Interviewer: The target is elongation factor 1-beta from Thermoplasmata: MNALNAGLWGRDKMGEVSMTIRIMPDDAGMDMEKLKESVVKVLPDYAKLVGTEEKPIAFGLKALLVKIIMPDQSPDELIDKISTVEHVENAEIQDLSLI

The starting nanobody, numbered straight along its chain, is: EVQLVESGGGLVQAGGSLRLSCAASGFTIDFFIMGWYRQAPGKQRVVVASINRRGSIIYPDSVKGRFTISRDNAKNTVYLQMNSLKPEDTAVYYCAKLESPTTWEIHWGQGTQVTVSS

This is the structural model for those sequences.
Amino acid sequence: MNALNAGLWGRDKMGEVSMTIRIMPDDAGMDMEKLKESVVKVLPDYAKLVGTEEKPIAFGLKALLVKIIMPDQSPDELIDKISTVEHVENAEIQDLSLI
Amino acid sequence: EVQLVESGGGLVQAGGSLRLSCAASGFTIDFFIMGWYRQAPGKQRVVVASINRRGSIIYPDSVKGRFTISRDNAKNTVYLQMNSLKPEDTAVYYCAKLESPTTWEIHWGQGTQVTVSS
């Protein structure tokens, strides 16, 4: 097998993952629409937004759930970008599925 | 030791008013989200008022305009003024403190009974 063929069969299978990221706001009286806009703005080009959802957590505050589709690769850059957004206390992958 | 001691509950006729107090010890109330929850028999505990560290307040629609949360930092005490009370406001009322902004765990008081008769 020549070098050209070795390169082709050595490639990783290109797949996509669906993931839901749970974003916990800080306690600064966050406007959920502003938080959503800020989080969506920092999504890298490879992460395609599927939708968002708000879920009650406590004290009348809500968590933001962000569902995306991206290549099957490390999510660390994505999580780091979301974690830098003002009023994001924590960002965690809640679930992840190969498509 | 964190303690929350509610008082001011009781029996009141519909249309009446009550003021609940939550005396806090072991922490400084304006450093934490504080709130009031209520639990009717057979129901889940639900929030009826909260106040964050900056003084921003949230009420659910069911009590908005009738209930007022406030705090007195010098007395380390949180209040709930309840006006225009209805039989459906009958519940055990709990003072609540956010324990951790990371986990959103709640420290609960013992509760005070409010009963609104028709």
């Amino acid at each position: 097998m020549n070098a050209l063929n070795a390169g082709l069969w050595g490639r990783d299978k290109m797949g996509e993952v669906s993931m839901t990221i749970r974003i916990m706001p800080d306690d600064a009286g966050m406007d959920m629409e502003k938080l959503k806009e800020s989080v969506v703005k920092v999504l890298p080009d490879y992460a395609k937004l599927v939708g968002t959802e708000e879920k009650p957590i406590a004290f009348g505050l809500k968590a933001l759930l962000v569902k995306i589709i991206m290549p099957d690769q490390s999510p660390d850059e994505l999580i780091d970008k979301i974690s830098t957004v003002e009023h994001v206390e924590n960002a965690e992958i809640q679930d992840l599925s190969l498509i | 030791e964190v303690q929350l001691v509610e008082s001011g509950g009781g029996l009141v006729q519909a249309g009446g008013s009550l003021r609940l107090s939550c005396a806090a010890s072991g922490f400084t109330i304006d450093f934490f989200i504080m709130g009031w929850y209520r639990q009717a028999p057979g129901k889940q505990r639900v929030v009826v008022a909260s106040i964050n560290r900056r003084g921003s307040i949230i009420y659910p629609d069911s009590v908005k305009g009738r209930f007022t949360i406030s705090r007195d930092n010098a007395k380390n005490t949180v209040y709930l003024q309840m006006n225009s009370l209805k039989p459906e406001d009958t519940a055990v009322y709990y003072c609540a403190k956010l324990e951790s902004p990371t986990t959103w765990e709640i420290h609960w008081g013992q509760g005070t009974q409010v009963t609104v008769s028709s």

Designer: Every structure and every effect on binding described here comes from computation, and none has been measured.

Interviewer: The first variant is N52G, in the binder's CDR2 loop. What does it do?

Designer: N52 hydrogen-bonds to the backbone of target D27. With glycine there, the nanobody is predicted to bind about as well, so the starting design stays the current lead. G52 only grazes target D27 and A28, and the pose shifts. Binder R53 trades its salt bridge with target D27 for a hydrogen bond to the D26 backbone. Binder Y37 and V47 each lose an interaction with target F59, while binder I33 gains target A28 and L61. The gains and losses may simply cancel.

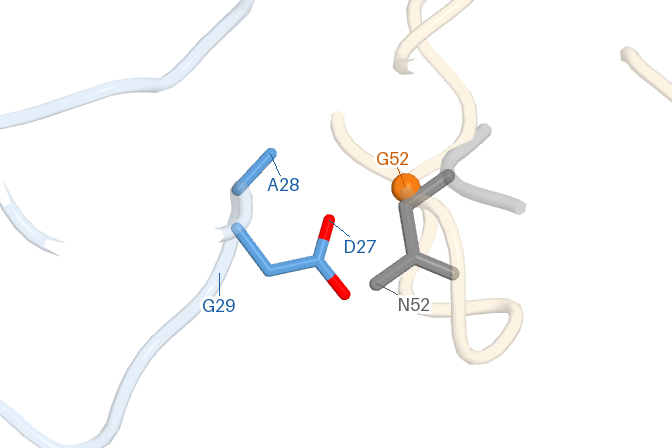
N52G beside target D27, A28 and G29, with the old side chain gray, the new one orange and target residues blue. The close-ups each come from a single predicted structure, whose polar contacts are dashed; only those that persist from model to model count as bonds in the text.

Interviewer: What about W104L, in CDR3?

Designer: W104 lies against target M24, I57, A58 and L61. The variant is predicted to bind better and becomes the current lead. Leucine rests on target R22 and I57, and the nanobody settles differently. Binder I33 and R53 leave target D27, but R53 now forms a salt bridge with target E89, binder R54 forms one with target D26, and binder S56 hydrogen-bonds to D27. The smaller side chain probably allows a pose in which CDR2 meets these acidic residues more fully.

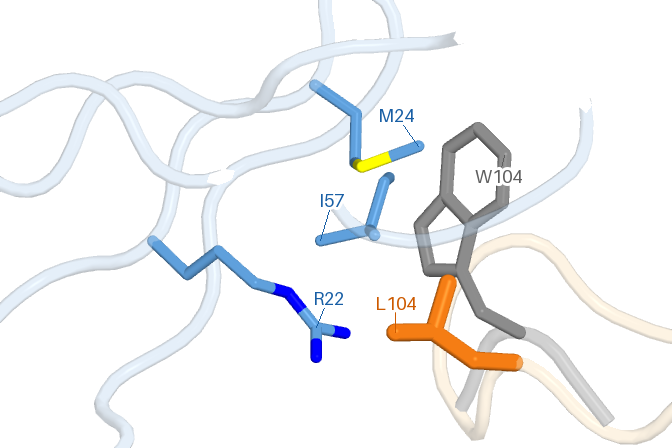
W104L near target R22, M24 and I57, with the old binder overlaid on the new pose.

Interviewer: How does A96R fare?

Designer: A96, at the base of CDR3, touches the ring of target F59. By the model, this variant is far less likely to bind, and alanine stays. No reliable pose emerges, but a long, charged side chain is plausibly a poor fit where a methyl group meets an aromatic ring.

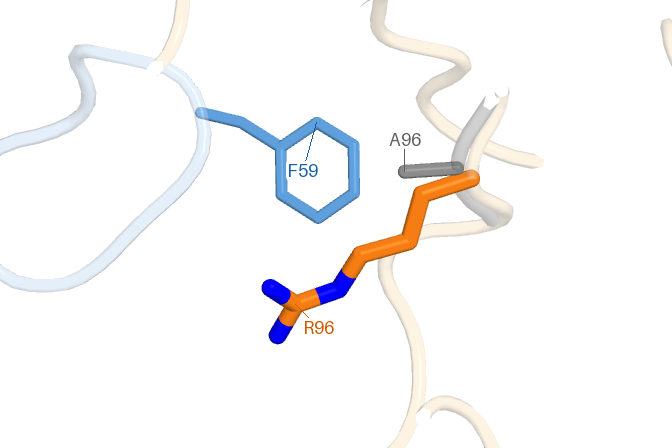
A96R and target F59, with the variant overlaid on the earlier design's pose.

Interviewer: And K97F together with T103E?

Designer: Both CDR3 residues make only light contact, K97 with target F59 and T103 with target R22. The pair is predicted to bind worse and is dropped. F97 still only brushes F59, E103 finds no lasting partner, and binder L104 loses its packing on R22. Placing an acid near a target arginine evidently does not guarantee a salt bridge, though either replacement could be responsible.

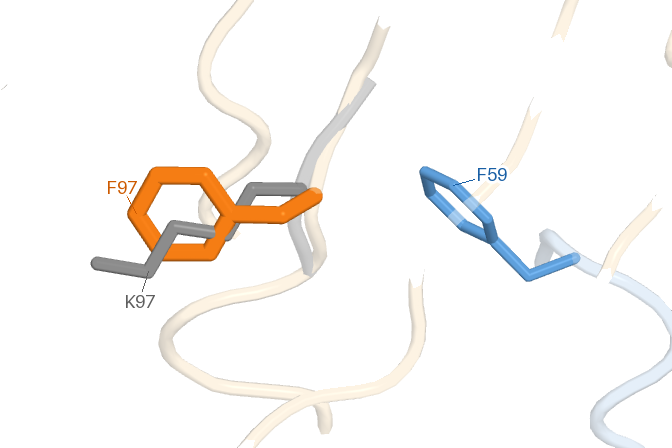
K97F near target F59, with the old binder overlaid on the new pose.

Interviewer: What happens with S56T in CDR2?

Designer: S56 hydrogen-bonds to target D27. Threonine makes binding less likely, by the model, so serine remains. T56 lacks that bond and just skims target A28 and G29. Binder R54 loses its salt bridge with target D26, and binder P101 gains contact with target E89 but loses its backbone hydrogen bond to target R22. Threonine keeps the hydroxyl, but its extra methyl may prevent that group from lining up with D27.

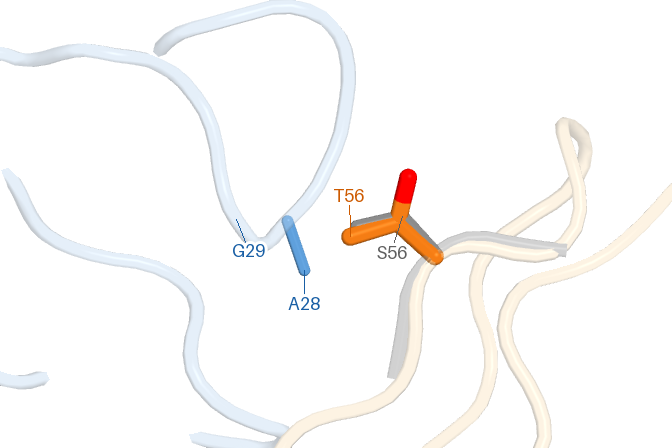
S56T near target A28 and G29, with the old binder overlaid on the new pose.

Interviewer: What does the model make of N52F?

Designer: In the current lead, binder N52 sits only loosely beside target D26, D27 and A28. This variant is predicted to bind better, and the replacement is carried forward. F52 packs against target A28 and L61. Its ring probably reaches a nonpolar patch that the short, polar asparagine leaves uncovered.

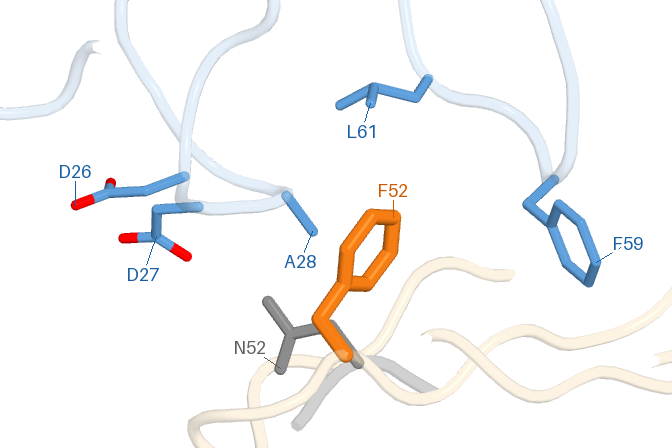
N52F among target D26, D27, A28, F59 and L61.

Interviewer: And G35Y, in CDR1?

Designer: G35 is just within reach of target F59. The variant is predicted to bind far worse, so glycine is kept. The model cannot place this nanobody with confidence. The absence of a side chain here may be what leaves room for F59.

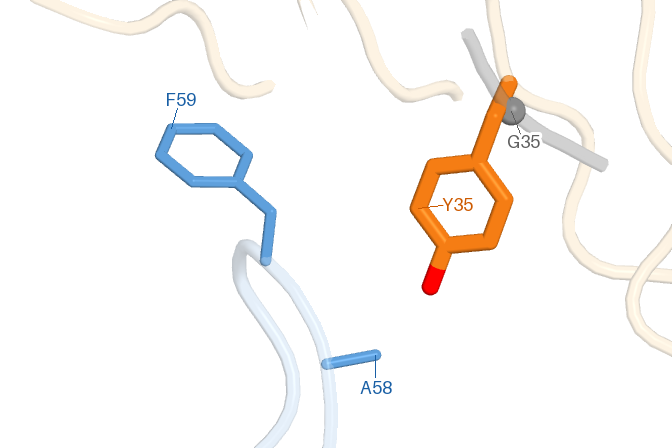
G35Y beside target A58 and F59.

Interviewer: How about S50Y, in CDR2?

Designer: S50 both touches target F59 and hydrogen-bonds to its backbone. With tyrosine, the nanobody is far less likely to bind, by the model, and the current lead stands. There is no dependable pose to inspect. Tyrosine carries its hydroxyl much farther out, so it probably cannot make the same bond, and its ring may crowd F59.

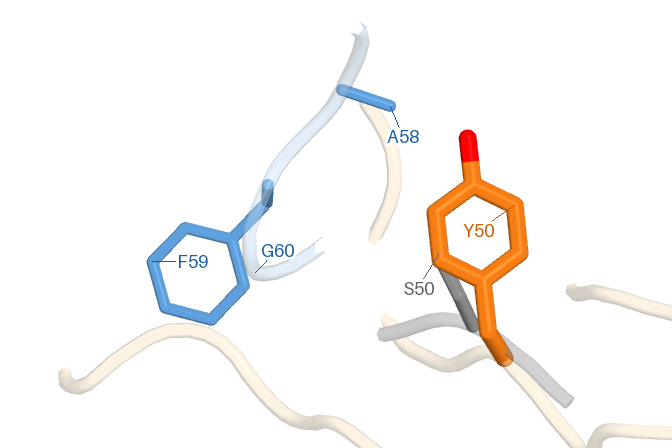
S50Y beside target A58, F59 and G60.

Interviewer: What does A96M give?

Designer: This replaces the binder alanine lying against target F59. Predicted binding is far worse, and the replacement is dropped. As with arginine, no convincing pose appears. Methionine is uncharged and nonpolar, so the two results together suggest that size is the problem.

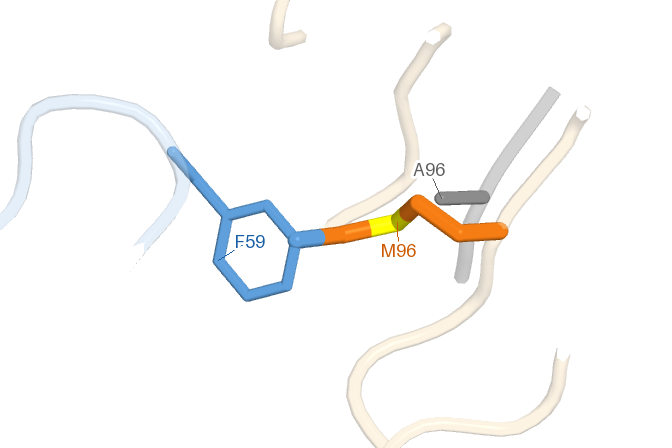
A96M next to target F59.

Interviewer: And I33M, in CDR1?

Designer: I33 also rests on target F59. The variant is about as likely to bind, by the model, so the current lead keeps isoleucine. M33 contacts target M24 and L61 instead, apparently exchanging one nonpolar contact for others of similar worth.

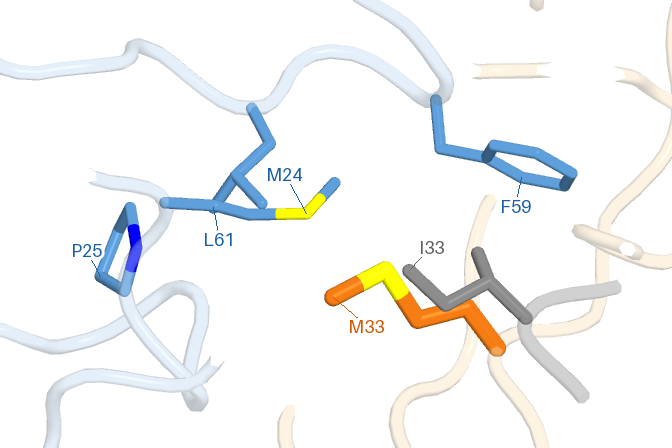
I33M among target M24, P25, F59 and L61.

Interviewer: What comes of S56P?

Designer: In the current lead, binder S56 hydrogen-bonds to target D27 and the backbone of A28. The variant is predicted to bind worse and is set aside. Proline hardly reaches D27, and binder P101 and L104 lose their interactions with target R22. Both replacements tried here give up the D27 bond, which suggests that serine's small, well-placed hydroxyl matters.

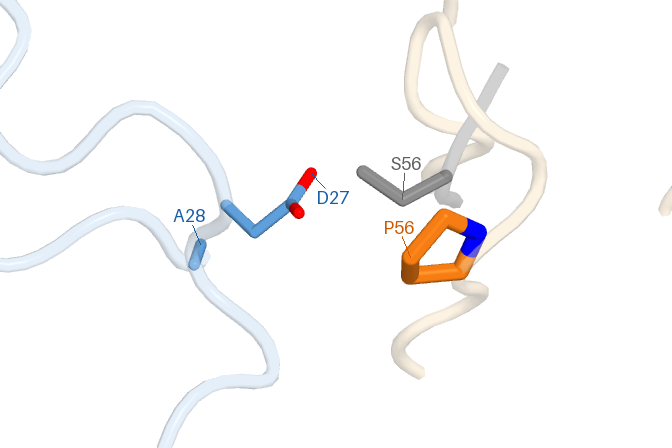
S56P beside target D27 and A28.

Interviewer: How do I58Y and T102Q do together?

Designer: I58, in CDR2, lies on target A28 and G60. T102, in CDR3, makes a backbone hydrogen bond to target R22 and touches target E92. By the model, the variant is more likely to bind, and both replacements enter the current lead. The new residues keep the same partners, while binder L98 gains contact with target M24. The fit may be a little closer overall, but neither replacement can take the credit alone.

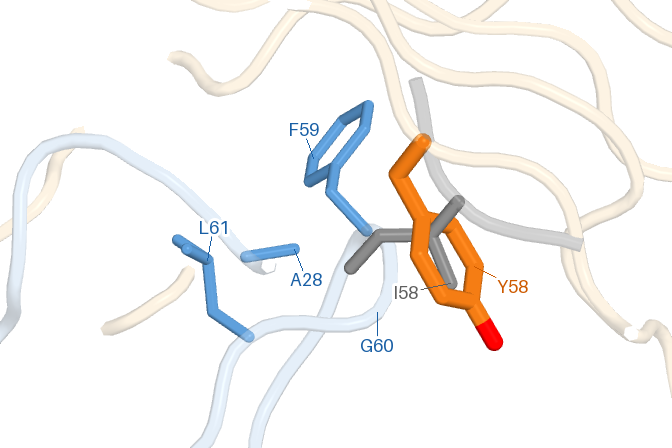
I58Y near target A28, F59, G60 and L61.

Interviewer: What about F52W with L104F?

Designer: Binder F52 covers target D27, A28 and L61, and binder L104 meets target R22 and I57. This pair is predicted to bind far worse, so neither is kept. W52 adds target D26, F104 adds target M24, and binder S56 gains a bond to the A28 backbone. However, binder Y58 comes off A28, binder L98 comes off M24, and binder P101 loses its hydrogen bond to R22. One or both larger side chains may gain contacts at the expense of the surrounding fit.

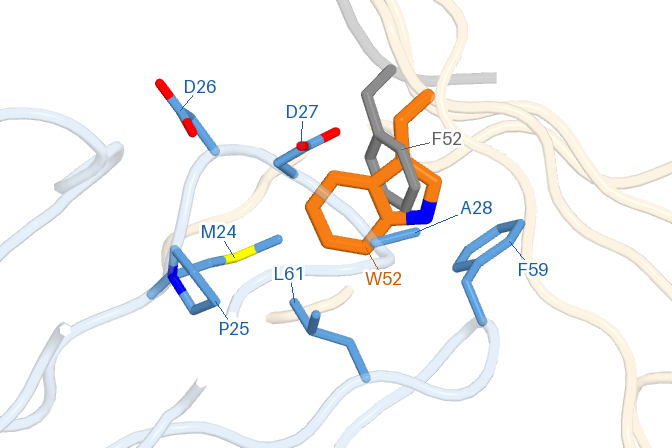
F52W among target M24, P25, D26, D27, A28, F59 and L61.

Interviewer: And S50A with L98V?

Designer: Binder S50 holds target F59 through packing and a bond to its backbone, while binder L98 touches target M24 and F59. The model finds the variant far less likely to bind, leaving the current lead in place. It yields no trustworthy pose. Removing the hydroxyl and shortening the leucine could each loosen the hold on F59, and their effects cannot be separated here.

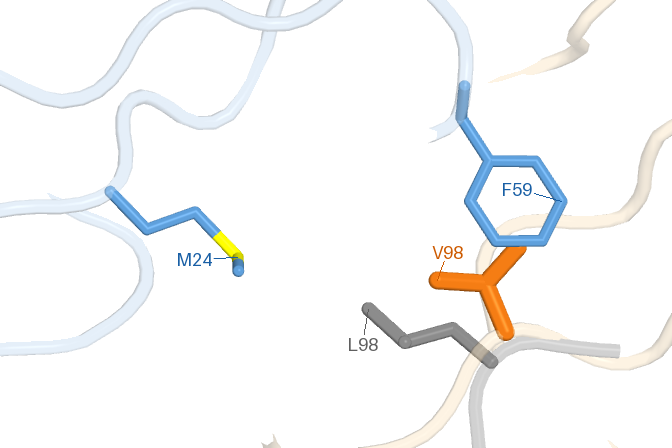
L98V near target M24 and F59, with the variant overlaid on the earlier design's pose.

Interviewer: What does Y58P do?

Designer: Binder Y58 lies across target A28 and G60. With proline, the nanobody is predicted to bind far worse, and tyrosine stays. P58 keeps A28 but loses G60, while binder R54 gains packing on target D26. Proline covers less surface and lacks a backbone NH, so it may also distort this end of CDR2.

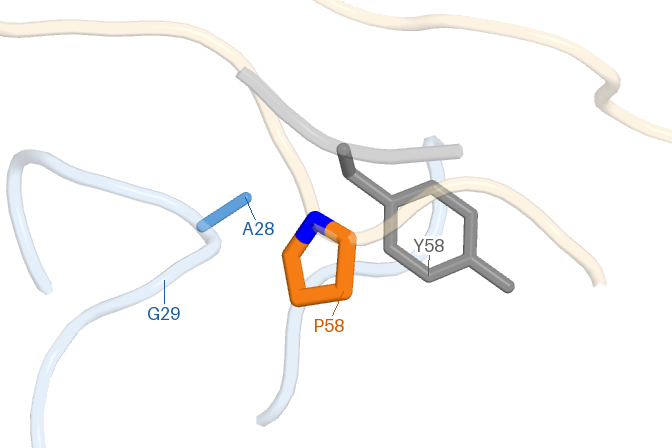
Y58P near target A28 and G29, with the old binder overlaid on the new pose.

Interviewer: And Y58H, replacing that same tyrosine on target A28 and G60?

Designer: Predicted binding is essentially unchanged, and the current lead retains tyrosine. Histidine keeps both contacts. A smaller flat ring seems sufficient here, and the tyrosine hydroxyl appears dispensable.

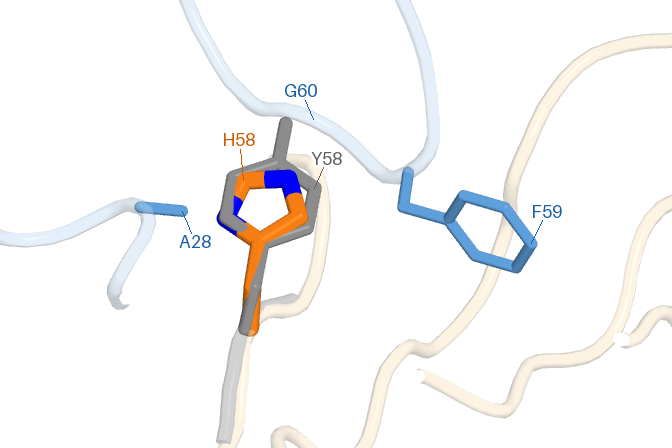
Y58H beside target A28, F59 and G60.

Interviewer: How does R53F with Y58F turn out?

Designer: Binder R53 forms a salt bridge with target E89, and binder Y58 rests on target A28 and G60. The variant is far less likely to bind, by the model, and is dropped. F58 preserves both contacts, whereas F53 touches E89 without pairing with its charge. Since histidine is tolerated at 58, the lost salt bridge is the likelier cause, although no variant isolates it.

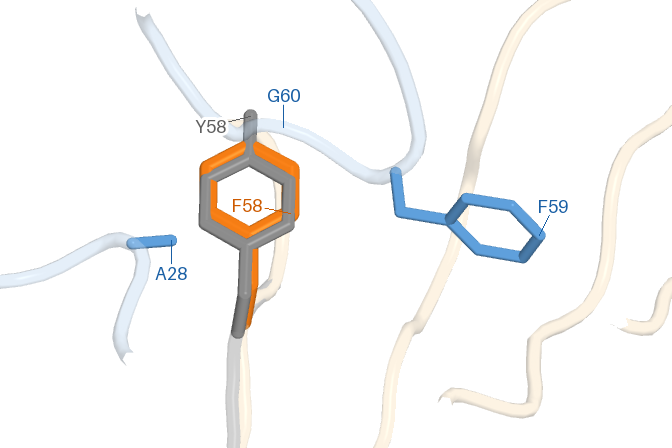
Y58F beside target A28, F59 and G60.

Interviewer: What about F52Y?

Designer: Binder F52 sits against target D27, A28 and L61. The tyrosine variant is predicted to bind far worse, so phenylalanine remains. Y52 keeps those contacts and adds a hydrogen bond to the backbone of target F59. Yet binder L98, P101 and Q102 lose their packing on target M24, N90 and E92, respectively. Accommodating the hydroxyl may unsettle CDR3, so a new hydrogen bond need not be a net gain.

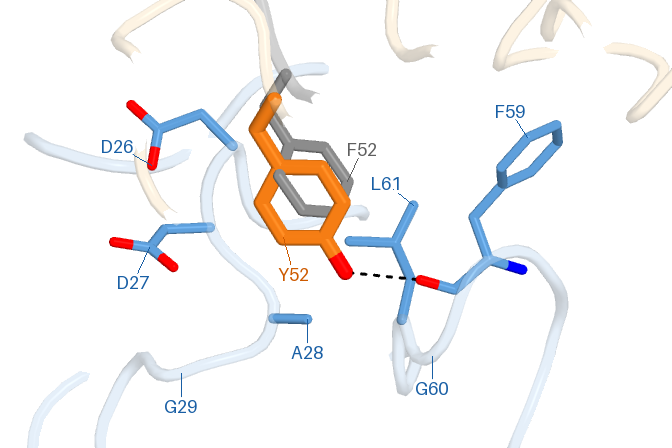
F52Y among target D26, D27, A28, G29, F59, G60 and L61.

Interviewer: And S50I with R53S?

Designer: Binder S50 touches target F59 and bonds to its backbone, and binder R53 pairs with target E89. Binding is far less likely, by the model, and neither replacement is adopted. The pose is too uncertain to read. Isoleucine has no hydroxyl and serine no charge, so either loss could explain the result.

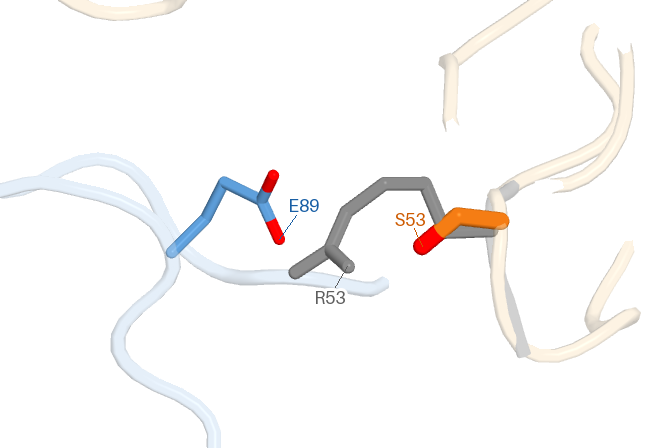
R53S near target E89, with the variant overlaid on the earlier design's pose.

Interviewer: Which design ranks highest overall?

Designer: The one carrying N52F, I58Y, T102Q and W104L. It is predicted to bind far better than the start, and its interface is modelled with confidence. Its sequence is: EVQLVESGGGLVQAGGSLRLSCAASGFTIDFFIMGWYRQAPGKQRVVVASIFRRGSIYYPDSVKGRFTISRDNAKNTVYLQMNSLKPEDTAVYYCAKLESPQTLEIHWGQGTQVTVSS

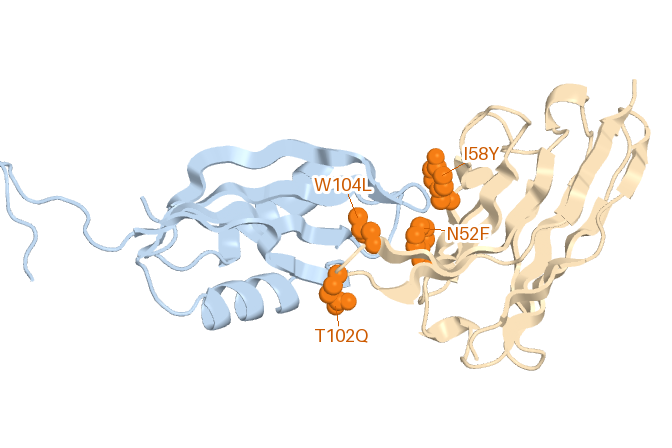
The whole final complex, with the target pale blue, the binder pale orange and side chains that differ from the start as orange spheres.

Interviewer: What does this target want from a binder?

Designer: The predictions favor a close-fitting pocket around target F59. Binder I33, Y37, V47, S50, A96, L98 and I106 line it, with Y37 and S50 also hydrogen-bonding to the F59 backbone. Small residues are preferred at binder positions 35, 50 and 96, while 33 tolerates methionine.

In CDR2, they favor phenylalanine at 52 against target A28 and L61, and a flat ring such as tyrosine or histidine at 58 over target A28 and G60. The target's acidic E89, D26 and D27 are met by binder R53, R54 and S56, respectively, which points to positive charges at 53 and 54 and a small hydroxyl at 56.

In CDR3, leucine is favored over tryptophan at 104, against target R22 and I57, and the backbone of binder P101 and Q102 bonds to R22. The predictions argue against bulk in the pocket around target F59, tyrosine at binder 52, threonine at 56, and proline at 56 or 58. Less certainly, because the evidence comes from paired replacements, they also discourage losing the charge at 53 or enlarging 52 and 104 together.